The starting design is a helical minibinder of 89 residues, modelled against a glutaredoxin domain-containing protein.

Target sequence: MNFTVYSKDGCPYCDRIKQVLTLAKLQHVVYDLNTDFNRQEFYEEFGNGATFPQVTCNGKKLGGCTDTVHYLREHNFV

Starting design: QVRLPRWARRRERRLPRRARRVIRRVYRRYARGGMVSSPLGRIAFYADVISYALKNAGASEEVVDALLSMADPDERRRVRRLVRKLAAA

A model of the two together, with the target as the first chain:
């Protein structure tokens, strides 16, 4: 079980979902904009209208912060 | 058994049997809505595969090198960087 958070600096929802995953003791990694990927690659993968954060679980796209929290509750992770 | 994406299938056929088992096991999880064809998706997938091999399968350097060889040469540095990041997580 591994979550990936596609994050950028100055992003409160990015900070929030990182905190949620940490407090839930869920293994995750953070990929940072302009360090691990660029904006063109982000939009190519998640869509031109995509916002930060985007979260995947073992490659499955969960969406942003709110969608990810809903997923965690639905699957009894929190 | 889940079939790998086209960009991976040709390269997978040349891998050692143990390396093929690792990549298929990871991809099985991805197939339920996982990332597929974008450059970012491939790099993330390769990093997950190699990280899995190291953490869960006790993979030899030979198996890890074989898995890394599936990535294009210009992508391998990024894949290694992400693998290191996953190891620290």
């Amino acid at each position: 079980m591994n979550f990936t958070v596609y994050s950028k600096d100055g992003c409160p929802y990015c900070d929030r979902i990182k905190q949620v995953l940490t407090l839930a003791k869920l293994q995750h990694v953070v990929y940072d904009l302009n360090t691990d990927f660029n904006r063109q690659e982000f939009y190519e993968e998640f869509g031109n209208g995509a916002t930060f954060p985007q979260v995947t679980c073992n490659g499955k796209k969960l969406g942003g912060c709110t969608d990810t929290v809903h997923y965690l509750r639905e699957h009894n992770f929190v | 058994q889940v079939r790998l994406p086209r960009w991976a299938r040709r390269r997978e056929r040349r891998l050692p049997r143990r390396a093929r088992r690792v990549i298929r096991r990871v991809y099985r999880r991805y197939a339920r809505g996982g990332m597929v064809s974008s450059p970012l998706g491939r790099i993330a997938f390769y990093a997950d595969v190699i990280s899995y091999a190291l953490k869960n399968a006790g993979a030899s350097e030979e198996v890890v090198d074989a898995l890394l060889s599936m990535a294009d040469p210009d992508e391998r540095r990024r894949v290694r960087r992400l693998v290191r990041k996953l190891a620290a997580a």

The binder's R29 and Y30, on helix 2, rest against the target's loop at N58, with Y30 also covering G59. In the following binder loop, M35 touches the target's Y6, E45, T56 and K61, and S38 hydrogen bonds to the target's E45. L40, on binder helix 3, sits against the target's Y6, F37 and E41. From binder helix 5, R78, R81 and K85 form salt bridges with the target's acidic E41, D36 and D32, while L82 and L86 lie on its strand at Y31 and V29.

All structures here are computed, and each change in binding is a model's estimate for that variant's interface, not a measurement. Substitutions are always in the binder, and each variant is compared with the parent sequence, the best design up to that point.

What happens with S to A at position 38 and L to A at position 40?

Prediction: a large loss. The model cannot place the binder with confidence. Alanine lacks both the hydroxyl that bonded to the target's E45 and leucine's reach toward its Y6 and F37, and either absence could matter.

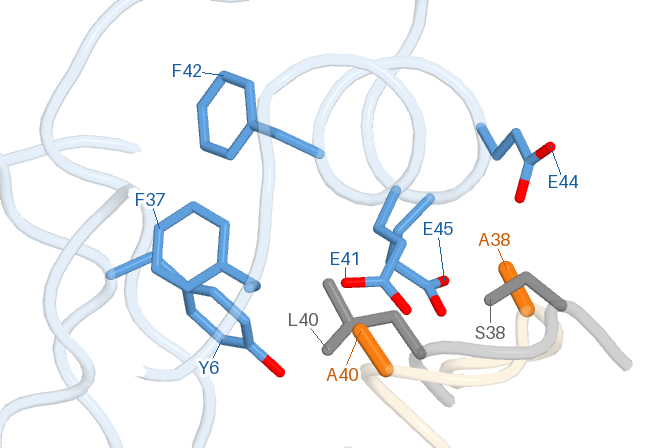
S to A at position 38 and L to A at position 40 near the target's Y6, F37 and E45, with old side chains gray, new ones orange and target residues blue. The close-ups each come from a single predicted structure, whose polar contacts are dashed; a bond that most other predictions lack is treated as absent in the text.

How does the binder fare with S to T at position 38 and L to H at position 86?

Prediction: a gain, and this variant becomes the parent sequence. Threonine keeps serine's contacts with the target's E44 and E45, hydrogen bond included. Histidine still lies on the target's V29 and adds a hydrogen bond to Y31, which leucine's side chain cannot make. That bond may help, though neither substitution is tested alone. The binder's R81 loses its salt bridge.

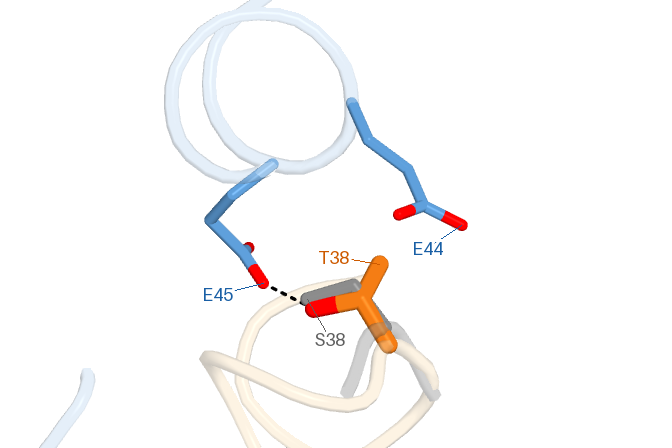
S to T at position 38, beside the target's E44 and E45.

What about I to L at position 23 and S to K at position 37?

Prediction: no real change. Neither position, in helix 2 or the loop, touches the target steadily before or after. The binder's R81 regains its salt bridge to the target's D36 without evident benefit.

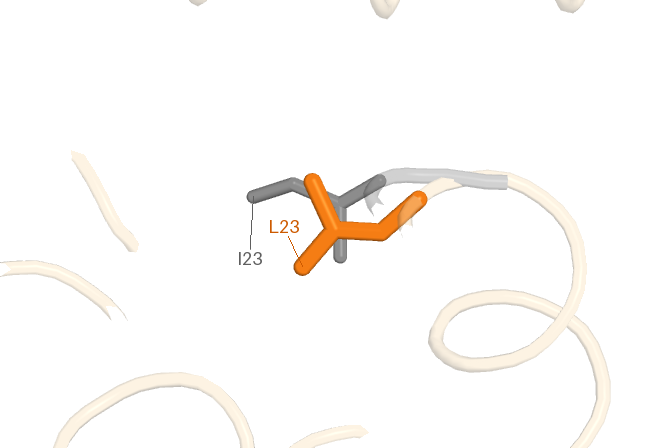
I to L at position 23, with no target residue near enough to draw.

What follows from T to N at position 38 and A to I at position 44?

Prediction: binding falls sharply. Asparagine still bonds to the target's E45 and adds a bond to its E44 backbone. On helix 3, isoleucine presses on the target's Y31, which alanine only grazed. However, the binder's L40 leaves the target's Y6, so the added bulk may be displacing a neighbour.

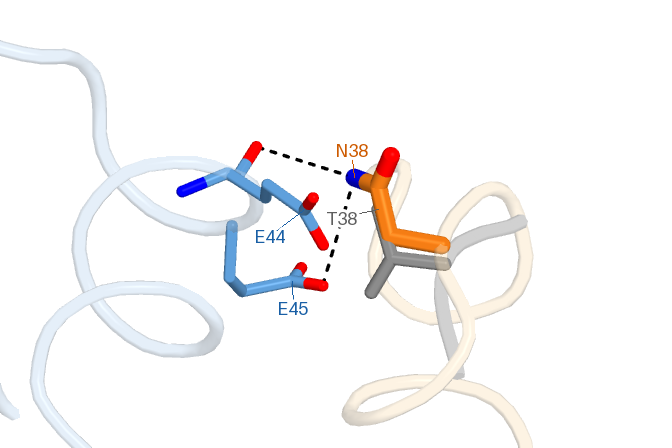
T to N at position 38, beside the target's E44 and E45.

How do R to A at position 6 and D to E at position 48 compare with the parent sequence?

Prediction: about level. Position 6, in helix 1, has no steady target contact. On helix 3, aspartate brushed the target's N2 and T4, and the longer glutamate only brushes N2 and N58.

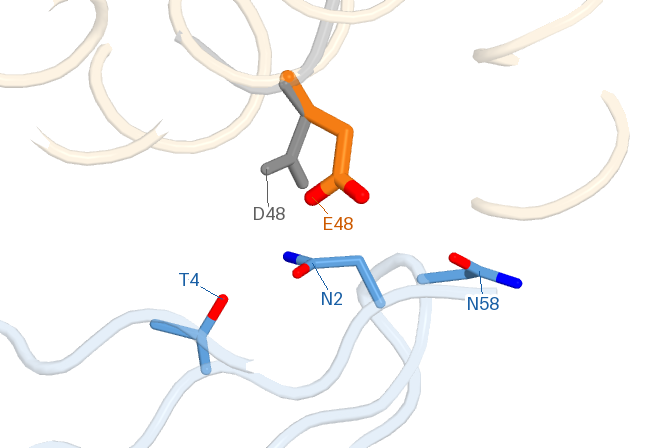
D to E at position 48, near the target's N2, T4 and N58.

What comes of M to E at position 35, P to T at position 39, L to A at position 40 and R to N at position 78?

Prediction: a steep loss. Glutamate gives up methionine's packing on the target's Y6, E45 and T56, and alanine no longer reaches Y6 or F37. Asparagine keeps the bond to the target's D36 backbone but, being neutral, cannot form arginine's salt bridge with E41. Position 39 stays marginal. The stripped nonpolar contact is a plausible cause, among several.

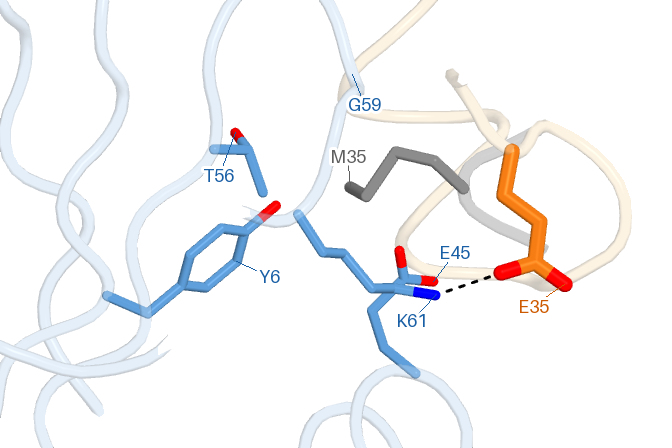
M to E at position 35, with the target's Y6, E45, T56 and K61.

What happens with T to V at position 38 and V to A at position 83?

Prediction: essentially unchanged. Valine has threonine's shape without the hydroxyl, so it stays against the target's E44 and E45 but drops the hydrogen bond. The binder's G41 backbone now bonds to that same E45, perhaps compensating. Position 83, in helix 5, makes no steady target contact.

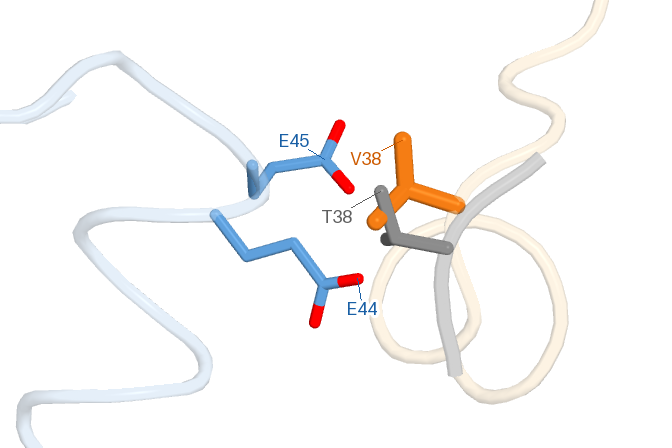
T to V at position 38, beside the target's E44 and E45.

How does the binder respond to L to H at position 40, A to F at position 44, L to I at position 82 and H to F at position 86?

Prediction: a large loss, with no reliable placement on the target. Polar histidine replaces the leucine that lay on the target's Y6 and F37, and a bulky ring replaces the alanine near Y6 and Y31. Crowding is plausible, but the helix 5 substitutions, both at positions that touched the target's Y31, could also contribute.

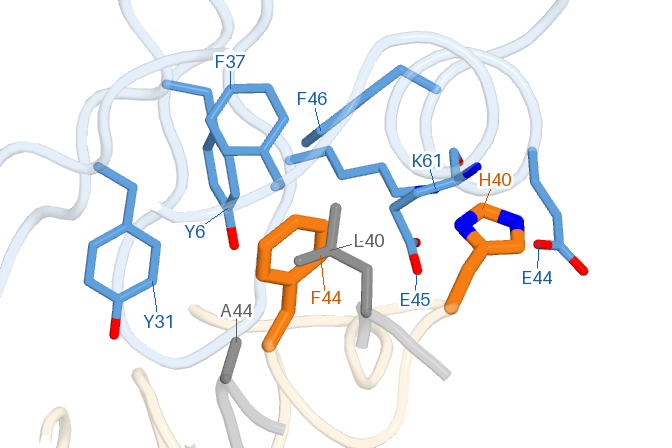
L to H at position 40 and A to F at position 44, overlaid on the earlier design's pose near the target's Y6, Y31 and F37.

What about R to K at position 29, Y to H at position 30, T to V at position 38 and L to W at position 82?

Prediction: binding drops a long way. Lysine and histidine keep their predecessors' contacts around the target's N58, and valine again lacks the hydrogen bond, which was tolerated earlier. Tryptophan holds the target's Y31 and D36, reaches Y6 and bonds to the D36 backbone. These contacts do not explain the loss.

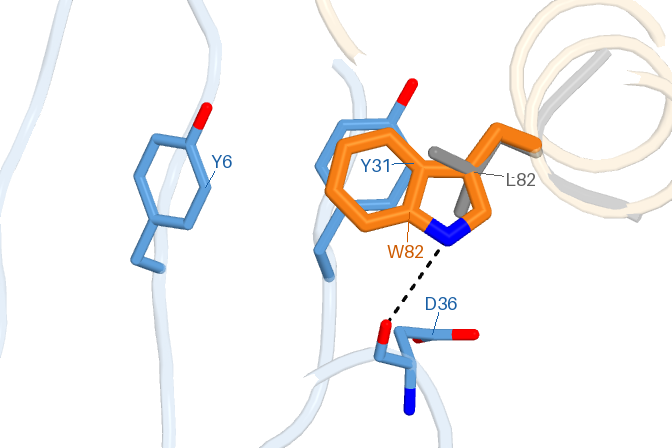
L to W at position 82, with the target's Y6, Y31 and D36.

What follows from R to Q at position 29, D to E at position 48, L to F at position 82 and A to L at position 89?

Prediction: a gain, so these substitutions all enter the parent sequence. Glutamine settles on the target's G59, where arginine only skimmed N58, and glutamate now hydrogen bonds to that N58. Phenylalanine keeps leucine's partners, the target's Y31 and D36, and a ring may suit the tyrosine better. The terminal leucine rests on the target's H28, whereas alanine met V29.

Elsewhere, the binder's V26 meets the target's N58, and the binder's G33 and G41 backbones bond to the target's K61 and E45. No substitution can be credited alone, and glutamate at position 48 brought no predicted gain earlier.

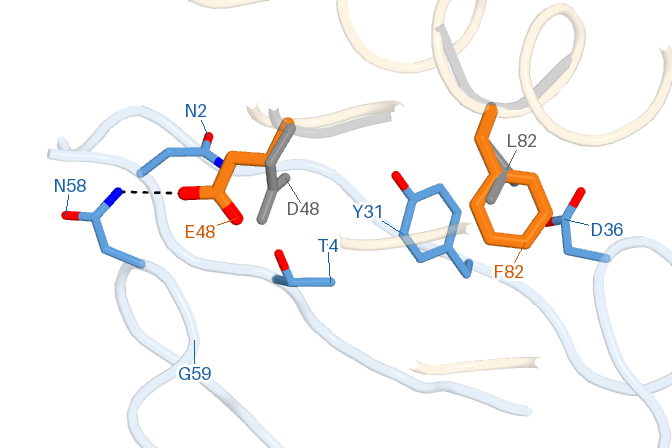
L to F at position 82 and D to E at position 48, with the target's Y31, D36 and N58.

How do Q to L at position 29 and F to L at position 82 fare?

Prediction: a large loss. Leucine 29 touches the target's N58 instead of G59, while leucine 82 keeps the ring's partners. The binder's V26 contact and its G33 and G41 backbone bonds disappear, suggesting a shift in how it sits.

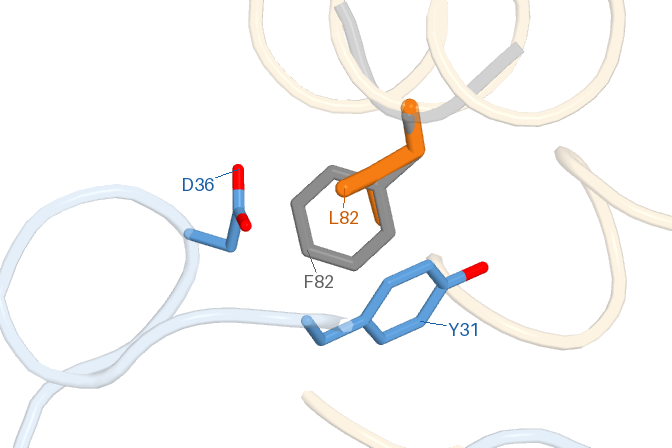
F to L at position 82, beside the target's Y31 and D36.

What happens with Q to L at position 29 and N to H at position 56?

Prediction: a loss. Leucine again trades the target's G59 for N58, and the binder's V26 loses its hold there. Position 56, in helix 3, has no steady target contact, so leucine on this polar loop is the likelier cause.

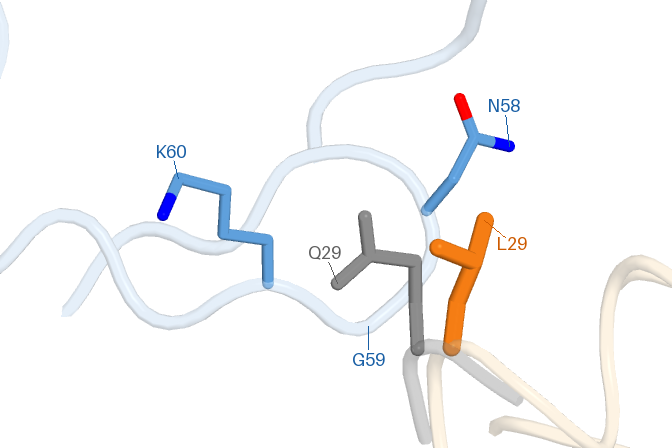
Q to L at position 29, near the target's N58, G59 and K60.

What comes of E to S at position 75 and V to A at position 83?

Prediction: binding falls steeply. Neither helix 5 position touches the target steadily, yet the binder's V26, Q29 and G33 all lose their contacts. Local contacts offer no explanation, and alanine 83 was tolerated in an earlier parent sequence. An indirect effect on the binder's fold is possible.

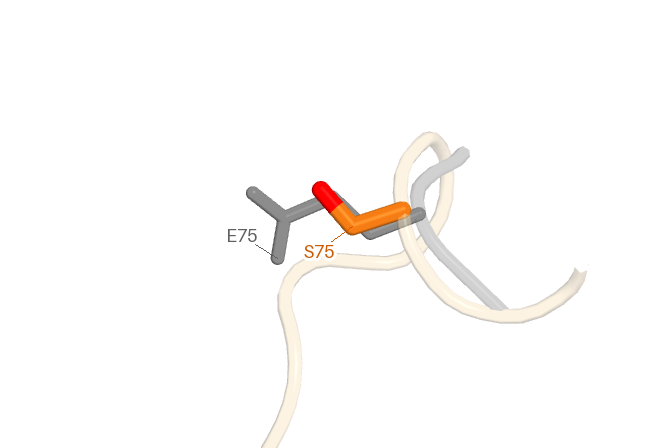
E to S at position 75, with no target residue near enough to draw.

What about P to L at position 39, L to R at position 40, F to Y at position 82 and L to I at position 89?

Prediction: a large loss, and the model finds no convincing pose. Arginine brings a long, charged side chain to where leucine met the target's Y6 and F37, probably a poor match despite the acids nearby. Its effect cannot be separated from the changes facing the target's E44, Y31 and H28.

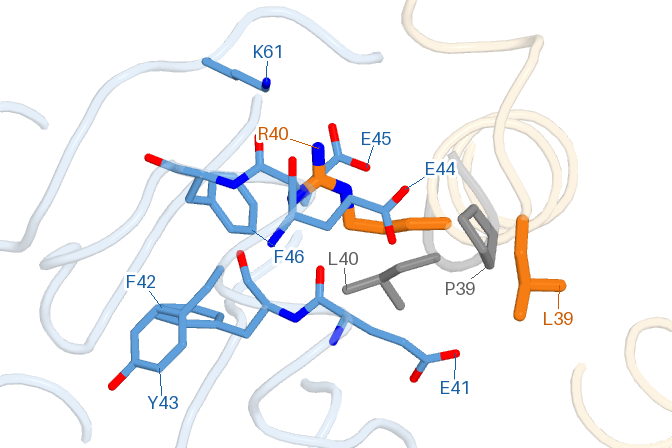
P to L at position 39 and L to R at position 40, overlaid on the earlier design's pose near the target's E41, F42 and E45.

How does the binder fare with A to L at position 44, R to H at position 78, F to L at position 82 and L to K at position 89?

Prediction: another heavy loss, with the binder's placement uncertain. Position 44 again grows beside the target's Y6 and Y31, and histidine, short and mostly neutral, is unlikely to replace arginine's salt bridge with the target's E41. The side chains that lay on the target's Y31 and H28 change too, so blame cannot be assigned.

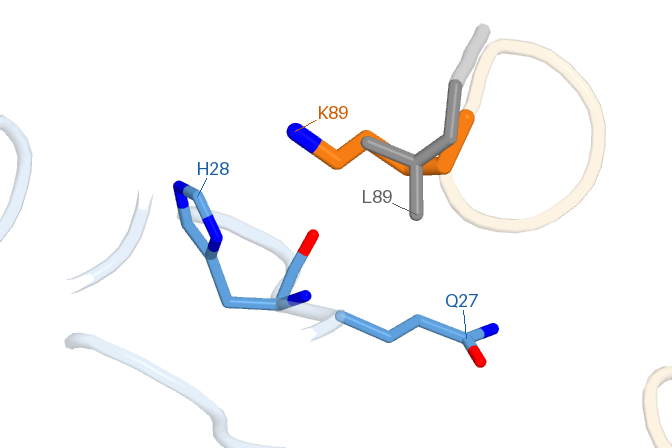
L to K at position 89, beside the target's Q27 and H28.

What follows from Y to F at position 30, L to M at position 40, K to M at position 55 and H to F at position 86?

Prediction: binding weakens greatly. Phenylalanine 30 and methionine 40 retain the old contacts, the latter adding the target's E45, and position 55 still only grazes its Q27. Phenylalanine 86 stays on the target's V29 and reaches N2, but cannot hydrogen bond to Y31. That may contribute, as may the lost contacts from the binder's V26, M35 and G41.

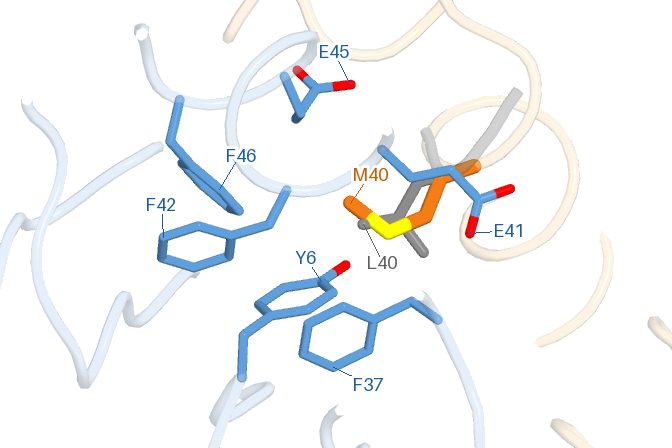
L to M at position 40, with the target's Y6, F37, E41 and E45.

What happens with A to L at position 53 and F to L at position 82?

Prediction: a loss. Position 53, in helix 3, has no steady target contact. Leucine 82 still meets the target's Y31 and D36, but the binder's K85 slips off that tyrosine and its V26 and Q29 leave the target's loop. This hints that the ring helps seat the binder, though an effect of position 53 remains possible.

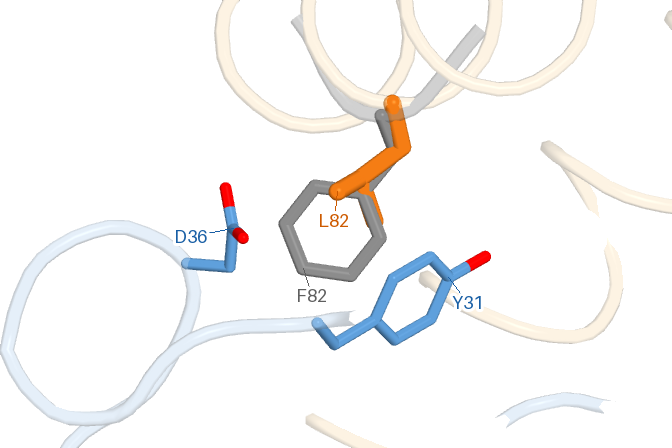
F to L at position 82, beside the target's Y31 and D36.

What comes of G to D at position 34, M to Q at position 35, E to F at position 48 and F to L at position 82?

Prediction: a large loss. Aspartate loses glycine's light touch on the target's E45, perhaps through charge repulsion. Glutamine only skims the target's E45 and K61, where methionine packed. Phenylalanine 48 rests on the target's N58 without glutamate's hydrogen bond, and leucine 82 keeps the ring's partners. Any of these could contribute.

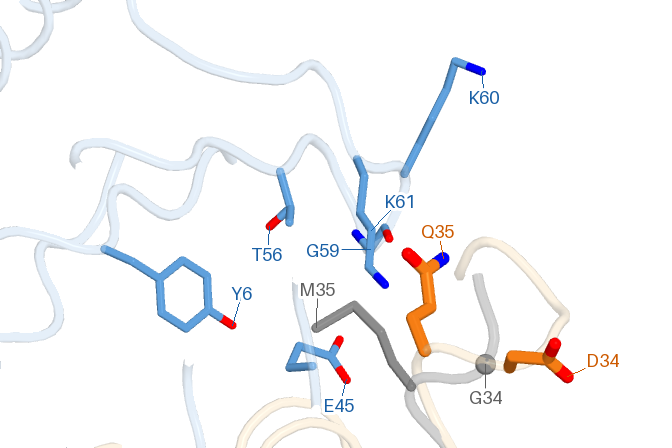
G to D at position 34 and M to Q at position 35, near the target's E45, G59 and K61.

How do E to Q at position 48 and H to N at position 86 compare with the parent sequence?

Prediction: a sharp fall in binding. Glutamine still bonds to the target's N58, and asparagine keeps both the V29 contact and the Y31 bond. The binder's V26, Q29 and G33 lose their contacts, for no clear local reason. Preserving these hydrogen bonds is apparently not enough.

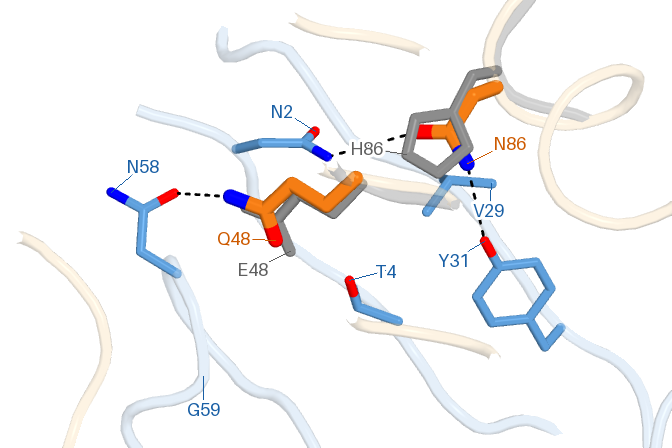
E to Q at position 48 and H to N at position 86, with the target's V29, Y31 and N58.

The best design overall carries R to Q at position 29, S to T at position 38, D to E at position 48, L to F at position 82, L to H at position 86 and A to L at position 89. It shows a large predicted gain over the start, with a confidently modelled interface.

Final design: QVRLPRWARRRERRLPRRARRVIRRVYRQYARGGMVSTPLGRIAFYAEVISYALKNAGASEEVVDALLSMADPDERRRVRRFVRKHAAL

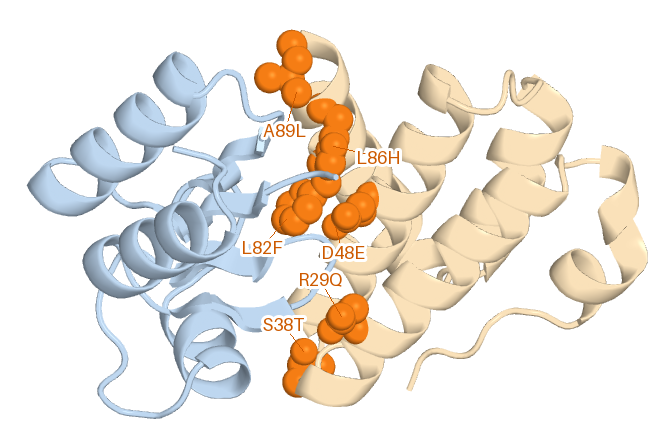
The final complex, with the target pale blue, the binder pale orange and side chains that differ from the start as orange spheres.

The predictions favor a binder that covers the target's Y6 and F37 with leucine at position 40, its E45 and K61 with methionine at 35, and its Y31 with phenylalanine at 82. Position 38 suits a compact side chain such as threonine or valine. The target's acidic E41, D32 and D36 are met by the binder's R78 and K85, and its V29 and H28 by the binder's H86 and L89. At the target's N58 and G59 loop, the favored arrangement uses the binder's V26, Q29, Y30 and E48, with nearby backbone bonds from the binder's G33 and G41.

The predictions disfavor variants that replace leucine 40, enlarge alanine 44, make position 35 polar, remove the charge at 78, or put leucine at 29 or back at 82. These substitutions always come with others, so each warning is an inference. Extra contacts alone do not ensure a predicted gain, and even substitutions away from the interface can carry a predicted cost.